Our target is an F-box associated domain-containing protein from the nematode Caenorhabditis nigoni. The site spans a mid-sequence helix, nearby strands and loops, and the C-terminal helix and tail.

The target sequence is: MYIRIEIQLEQMKTILESWVAGRNREMEIGFFRIDKLTDQDHKALFSGIKTQDTQLTGVEITSFLVSTIDLHKMRFPSSTITVDIVRKSDGMRATVIEGDKRNMFVMVWSESNLRMIGQEID

We start from this 121-residue nanobody: QVQLVESGGGLVQAGGSLRLSCAASGFTLSKYYTWWYRQAPGKEREWVAAISSKGGRTWYADSVKGRFTISRDNAKNTVYLQMNSLKPEDTAVYYCNVIVFRGGGSVDRYWGQGTQVTVSA

Backbone model:
Amino acid sequence: MYIRIEIQLEQMKTILESWVAGRNREMEIGFFRIDKLTDQDHKALFSGIKTQDTQLTGVEITSFLVSTIDLHKMRFPSSTITVDIVRKSDGMRATVIEGDKRNMFVMVWSESNLRMIGQEID
Amino acid sequence: QVQLVESGGGLVQAGGSLRLSCAASGFTLSKYYTWWYRQAPGKEREWVAAISSKGGRTWYADSVKGRFTISRDNAKNTVYLQMNSLKPEDTAVYYCNVIVFRGGGSVDRYWGQGTQVTVSA
Repeated sequence: MYIRIEIQLEQMKTILESWVAGRNREMEIGFFRIDKLTDQDHKALFSGIKTQDTQLTGVEITSFLVSTIDLHKMRFPSSTITVDIVRKSDGMRATVIEGDKRNMFVMVWSESNLRMIGQEID
Repeated sequence: QVQLVESGGGLVQAGGSLRLSCAASGFTLSKYYTWWYRQAPGKEREWVAAISSKGGRTWYADSVKGRFTISRDNAKNTVYLQMNSLKPEDTAVYYCNVIVFRGGGSVDRYWGQGTQVTVSA
């Protein structure tokens, strides 16, 4: 399921925490605009959430995202920040992508998303 | 076993052209996106171009946009990089790369051995 909404920082943190806890399983791709995001807010966002270095580069992630939805107007600065989070219930990975100060993406590396982009699973 | 083999590199004068090939054996390229990377001596490997599994989408680094074209021939299990208007700063070893997703979102990466491109002034 593709989600596109404008939210507050606390709502974004709740979404991430819920997904890690095994809730919001229907979220596959999320695009979130976050009002007035500061550098301090970035640290607070992942407080209490175990993160890992992503296995993909920002260019690779962007290429896959564009293949699932129309993101041709989307801008990714050279300092794009990416981290992986892992759902505790089944080990599913998602990548959280911070674009501009106000844009954040979540992409779940589910079988259905991989099939949608034309990438086979082995 | 999975293998990627790059070819088509060489010495060329600035303004010239080369066509690189990335041929795969042991797996079917049409299942996966393919990337070209390059690495100059003493520098980190940098991304150059990408193509979707069926060839419907392509992406280029700003430094090569308009000069390089990535393409694929899935019947030949091969991806190409056409390099035009070459500059000395394009001198590097060029690598193709394929990412294979495993269950749960983890990935394996496969690289070729690389092909040298040298652009003289």

Numbering is sequential along each chain, not by an antibody scheme. Every structure here is predicted and every binding outcome inferred from those predictions, with nothing measured. At each step, a script mutates the best binder so far, which we call the parent.

## Step 1: S106F

We begin with S106F in CDR3, where serine only grazes the target's Q55 and R93. The binder carrying it is predicted to fall far short of the parent. No reliable pose emerges, perhaps because there is no room for a ring, so we keep the starting design.

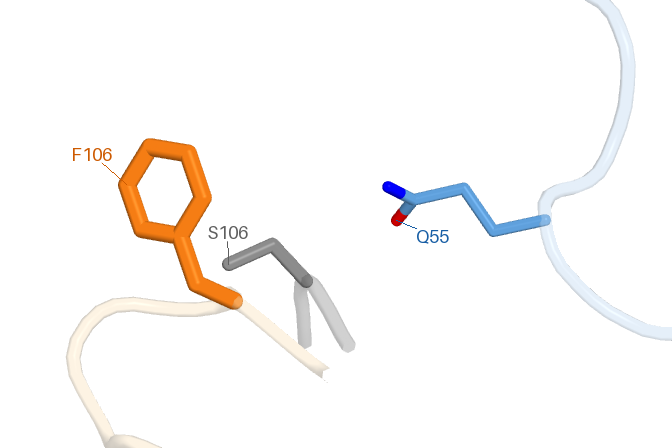
S106F is overlaid on the parent's pose near target Q55, with the old side chain gray, the new one orange and the target blue. Each close-up shows one of several predicted models, with close polar atoms joined by dashes; only those that persist from model to model count as bonds in the text.

## Step 2: S53L+R57Y+F101E

In CDR2, S53 hydrogen-bonds to the target's G118 backbone, and R57 lies against target V66 and S67. In CDR3, F101 nestles among target L56, F64, W109, L114 and Q119. With S53L+R57Y+F101E, we expect much weaker binding, and the parent stays. The complex cannot be placed with confidence. Burying glutamate in that largely hydrophobic pocket is a plausible cause, though we cannot separate the three mutations.

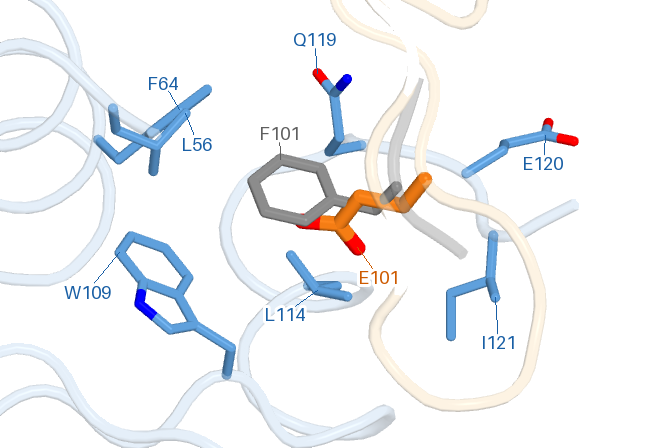
F101E is overlaid on the parent's pose among target L56, F64, W109 and L114.

## Step 3: K31H+Y33A+R57W

In CDR1, K31 pairs its backbone with target E120, while Y33 covers target S63 and F64 and hydrogen-bonds to the I117 backbone. R57 still meets target V66 and S67. For this binder, K31H+Y33A+R57W is predicted to hinder binding severely. The pose is uncertain, and we discard the set. Alanine may leave a cavity, but either companion could also be responsible.

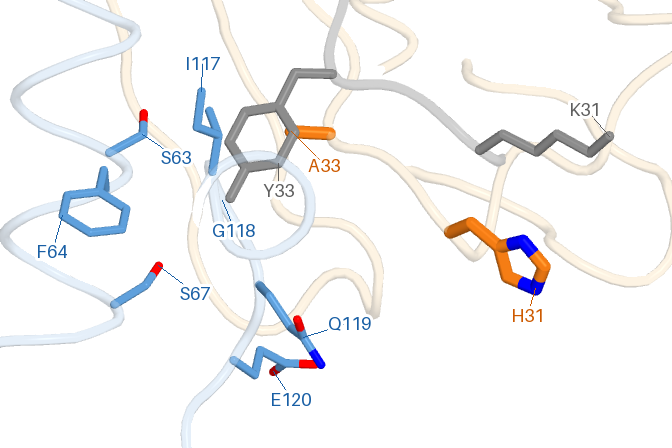
Y33A and K31H appear with target S63, F64, I117 and E120.

## Step 4: R57W+N97H+S106L

Next comes R57W+N97H+S106L. R57 hydrogen-bonds to the target's V66 backbone, while N97 brushes target E60 and S106 skims target Q55 and R93. What follows in the prediction is a large impairment, so the parent stands. No dependable pose forms. Added bulk may crowd the interface, but no single mutation is isolated.

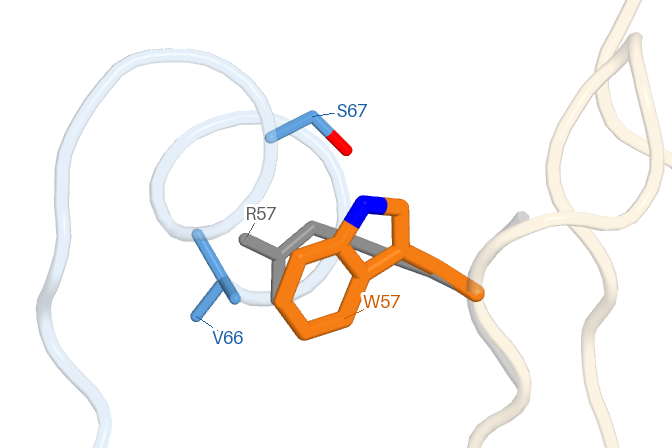
R57W is overlaid on the parent's pose beside target V66 and S67.

## Step 5: Y32R

In CDR1, Y32 hydrogen-bonds to D122, the target's last residue. The Y32R variant is predicted to bind more tightly and becomes the parent. Arginine makes a salt bridge to D122, probably a better match for the acidic tail than a neutral hydroxyl. Elsewhere, binder W35 gains a hydrogen bond to target S63, while binder Y37 loses one to target E60.

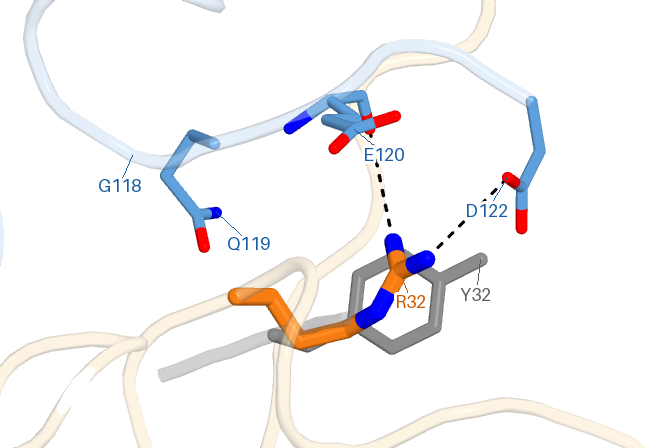
Y32R appears beside target E120 and D122.

## Step 6: R109K

The binder's R109, in CDR3, makes a salt bridge with target E60 and a hydrogen bond to the target's Q55 backbone. R109K is expected to weaken the complex greatly, and we set it aside. The pose becomes unreliable even though lysine keeps the charge. In this parent, arginine's reach or broader hydrogen bonding may matter.

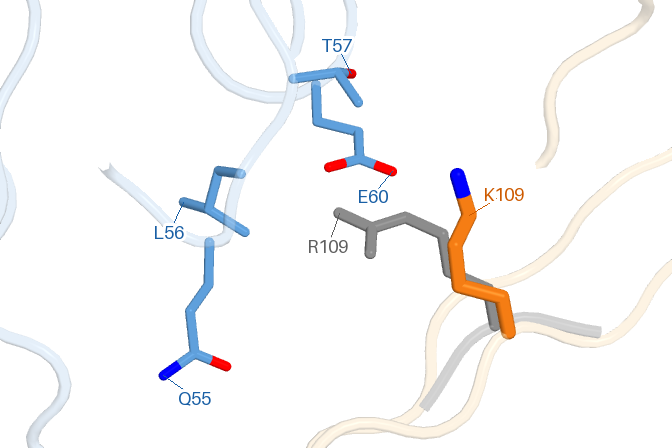
R109K is overlaid on the parent's pose near target Q55 and E60.

## Step 7: R109Q

R109Q replaces the same arginine, the link to target Q55 and E60. This binder is predicted to underperform the parent badly, so arginine stays. We get no trustworthy pose. Glutamine can hydrogen-bond but cannot form a salt bridge, which may contribute.

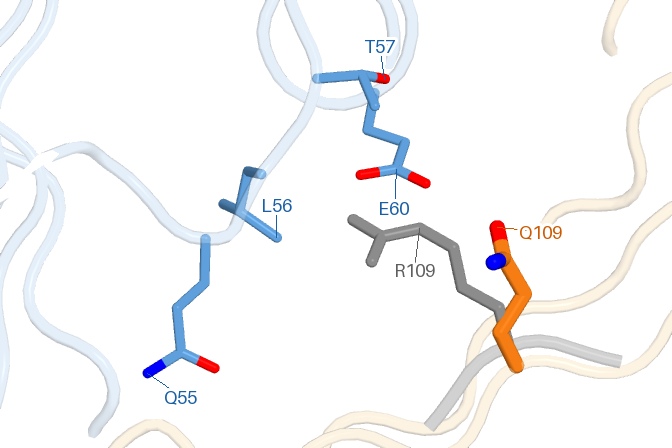
R109Q is overlaid on the parent's pose near target Q55 and E60.

## Step 8: G103R

G103, in CDR3, makes only glancing contact with target I121. With G103R, the binder is expected to bind more tightly, and we carry it forward. Arginine forms a salt bridge with target E111, rests against I121 and pairs its backbone with D122. The likely gain comes from reaching an acidic side chain that glycine cannot.

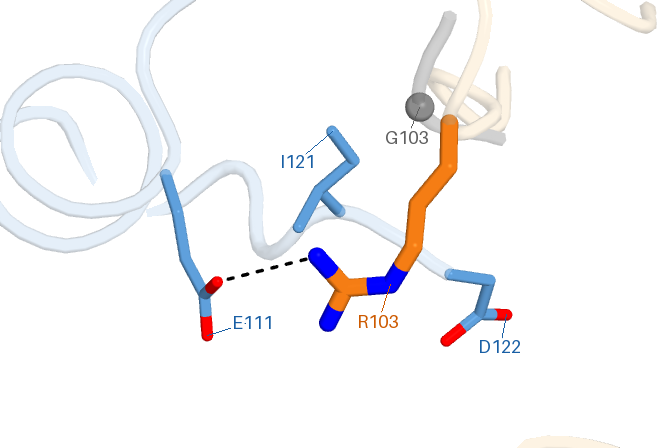
G103R appears with target E111, I121 and D122.

## Step 9: K54R

K54, in CDR2, has no lasting contact with the target. For this binder, K54R is predicted to be roughly neutral, and we keep lysine. Arginine finds no steady partner either, which probably explains why little changes.

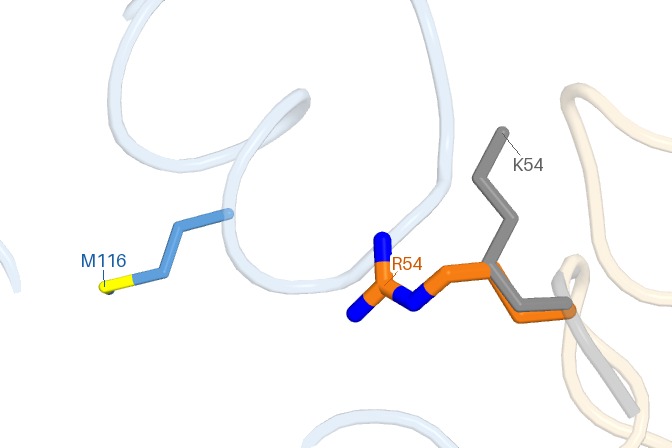
K54R appears near target M116.

## Step 10: Y33W+V107R+R109K

Now we make Y33W+V107R+R109K. Y33 lies across target S63, F64, S67, G118 and Q119. V107 touches the target's W109 and hydrogen-bonds through its backbone to Q55, while the binder's R109 holds target Q55 and E60. The predicted result is enhanced binding, and all three mutations enter the parent.

W33 keeps the hydrogen bonds to target I117 and Q119 and now reaches V66, though it leaves S67 and G118. R107 hydrogen-bonds to target T54, leans on L56 and forms a salt bridge with D84, despite the target's positive R93 nearby. K109 retains both of arginine's contacts, and binder K31 gains a salt bridge to target D122.

Remember that R109K alone is very costly in step 6. The new anchors, including R103, may make lysine tolerable, but we cannot credit any one of the three mutations.

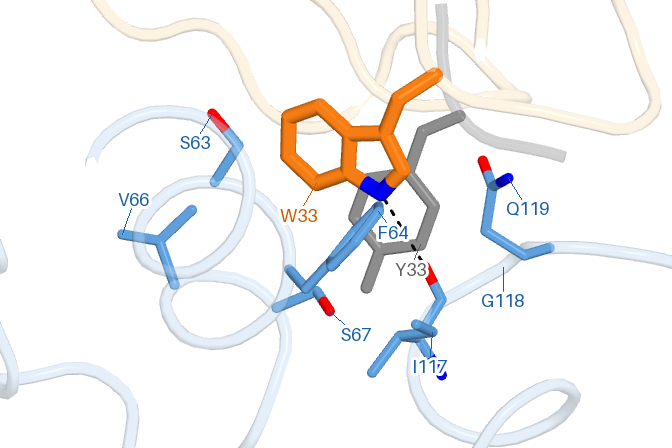
Y33W appears with target S63, F64, V66, I117 and Q119.

## Step 11: G104D

G104, in CDR3, makes a backbone-to-backbone hydrogen bond with target R93. The G104D variant is predicted to bind less tightly, so glycine stays. Aspartate loses that bond and finds no stable contact, even with R93's opposite charge on offer. The loop may need glycine's flexibility to meet the target's strand.

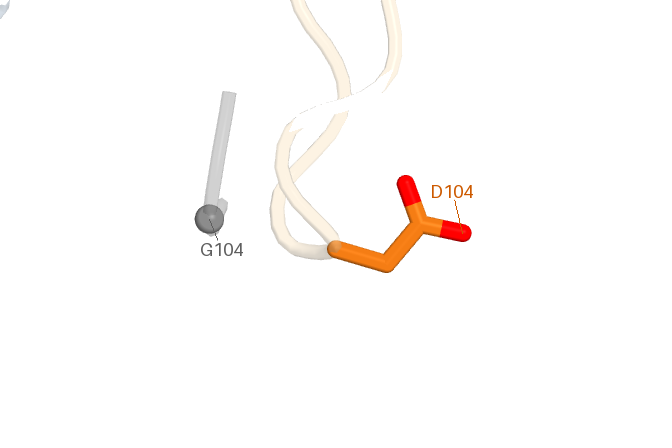
G104D appears with the parent overlaid on the new pose and no target residue close enough to draw.

## Step 12: W33H+W35R+F101H

Binder W33 and W35 both cover target S63 and F64, and F101 fills the pocket lined by target L56, F64, W109 and L114. W33H+W35R+F101H is expected to weaken the complex drastically, and we drop it. No convincing pose remains. Together, these more polar side chains probably undo the hydrophobic core, though their individual shares are unknown.

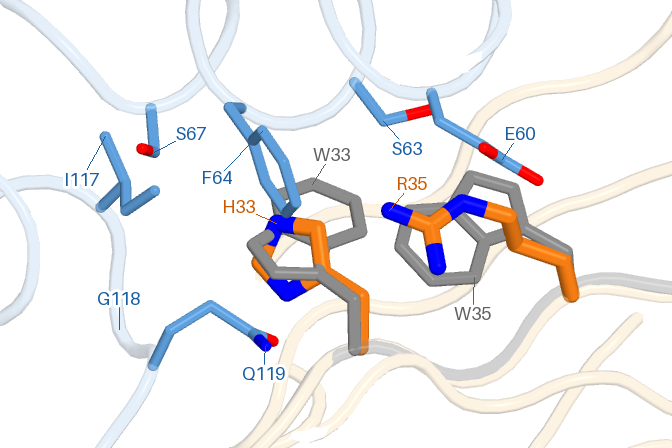
W33H and W35R are overlaid on the parent's pose near target E60, S63 and F64.

## Step 13: K31P

K31 now has both a backbone hydrogen bond with target E120 and a salt bridge to D122. The binder carrying K31P is predicted to perform far below the parent, which we retain. Proline still touches E120, but both polar links disappear. It has no charge or backbone NH and restricts the loop's shape, any of which could contribute.

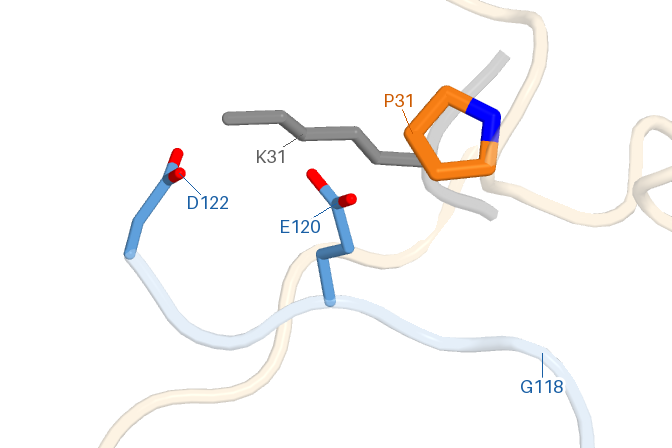
K31P appears with target G118, E120 and D122.

## Step 14: R103N

The binder's R103 rests against target E111 and forms a salt bridge with it. With R103N, we expect far weaker binding, so we keep arginine. The pose is no longer dependable. Asparagine is short and neutral, so this fits our reading of step 8, that reach and positive charge help here.

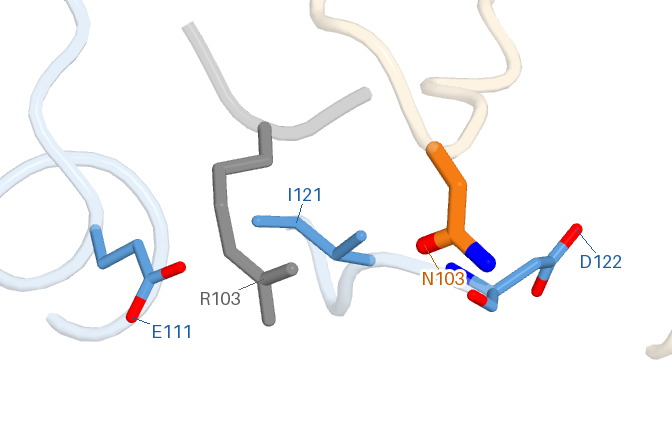
R103N is overlaid on the parent's pose near target E111, I121 and D122.

## Step 15: S53L

S53 hydrogen-bonds to the target's G118 backbone, and this time S53L comes alone. For this binder, it is predicted to hinder binding, and serine stays. Leucine touches G118 but loses the hydrogen bond, and binder K31 loses its polar links to target E120 and D122. The extra bulk may nudge CDR1 away from the tail.

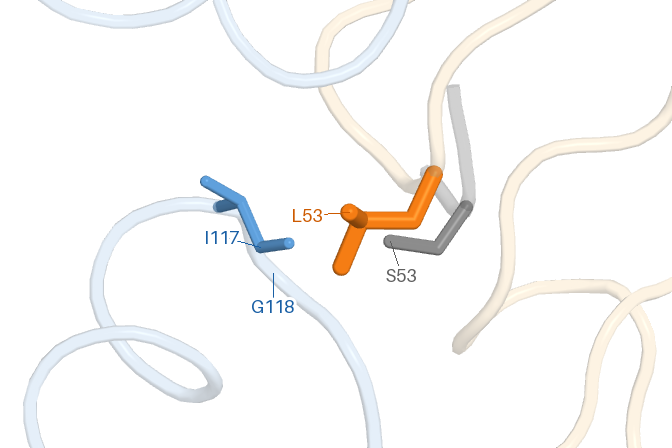
S53L appears beside target I117 and G118.

## Step 16: R32H

We now make R32H, replacing the arginine that forms a salt bridge with target D122. The prediction is a large impairment, so the parent stands. Histidine manages only a hydrogen bond to D122, much as tyrosine does in the starting design. Since histidine is mostly neutral, both comparisons suggest that charge matters here.

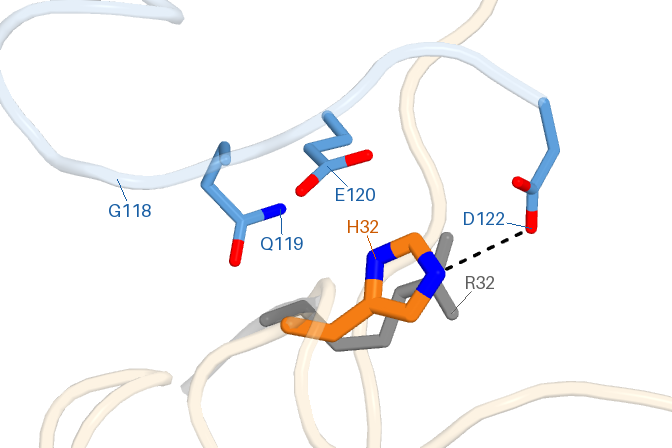
R32H appears beside target E120 and D122.

## What the target wants

Our best design comes from step 10 and carries Y32R+Y33W+G103R+V107R+R109K. It has a confidently modelled interface and is predicted to bind far better than the start.

Its sequence is: QVQLVESGGGLVQAGGSLRLSCAASGFTLSKRWTWWYRQAPGKEREWVAAISSKGGRTWYADSVKGRFTISRDNAKNTVYLQMNSLKPEDTAVYYCNVIVFRRGGSRDKYWGQGTQVTVSA

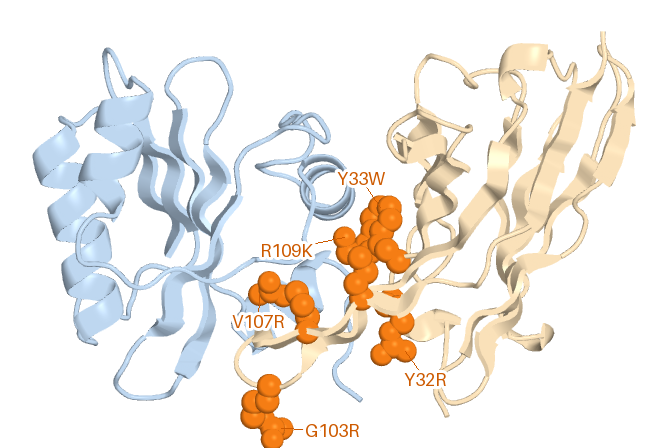
The final complex has the target in pale blue, the binder in pale orange and the side chains that differ from the start as orange spheres.

The predictions favor an aromatic core surrounded by positive charges. Binder W33, W35 and F101 gather around target F64, and every set that removes one of these rings fares badly, although none isolates it.

At the edges, the clearest preferences are arginine at binder position 32 for target D122 and at 103 for target E111. Binder K31 also holds the tail, and R107 reaches target D84, though it is never tested alone. Binder position 109 appears to want a positive charge facing target E60, with lysine tolerated only alongside other mutations.

Finally, the predictions favor keeping binder S53 and G104 small, preserving their hydrogen bonds to the target's backbone. They argue against proline at binder position 31, a bulky ring at 106, and neutral replacements for the charges at 32, 103 and 109.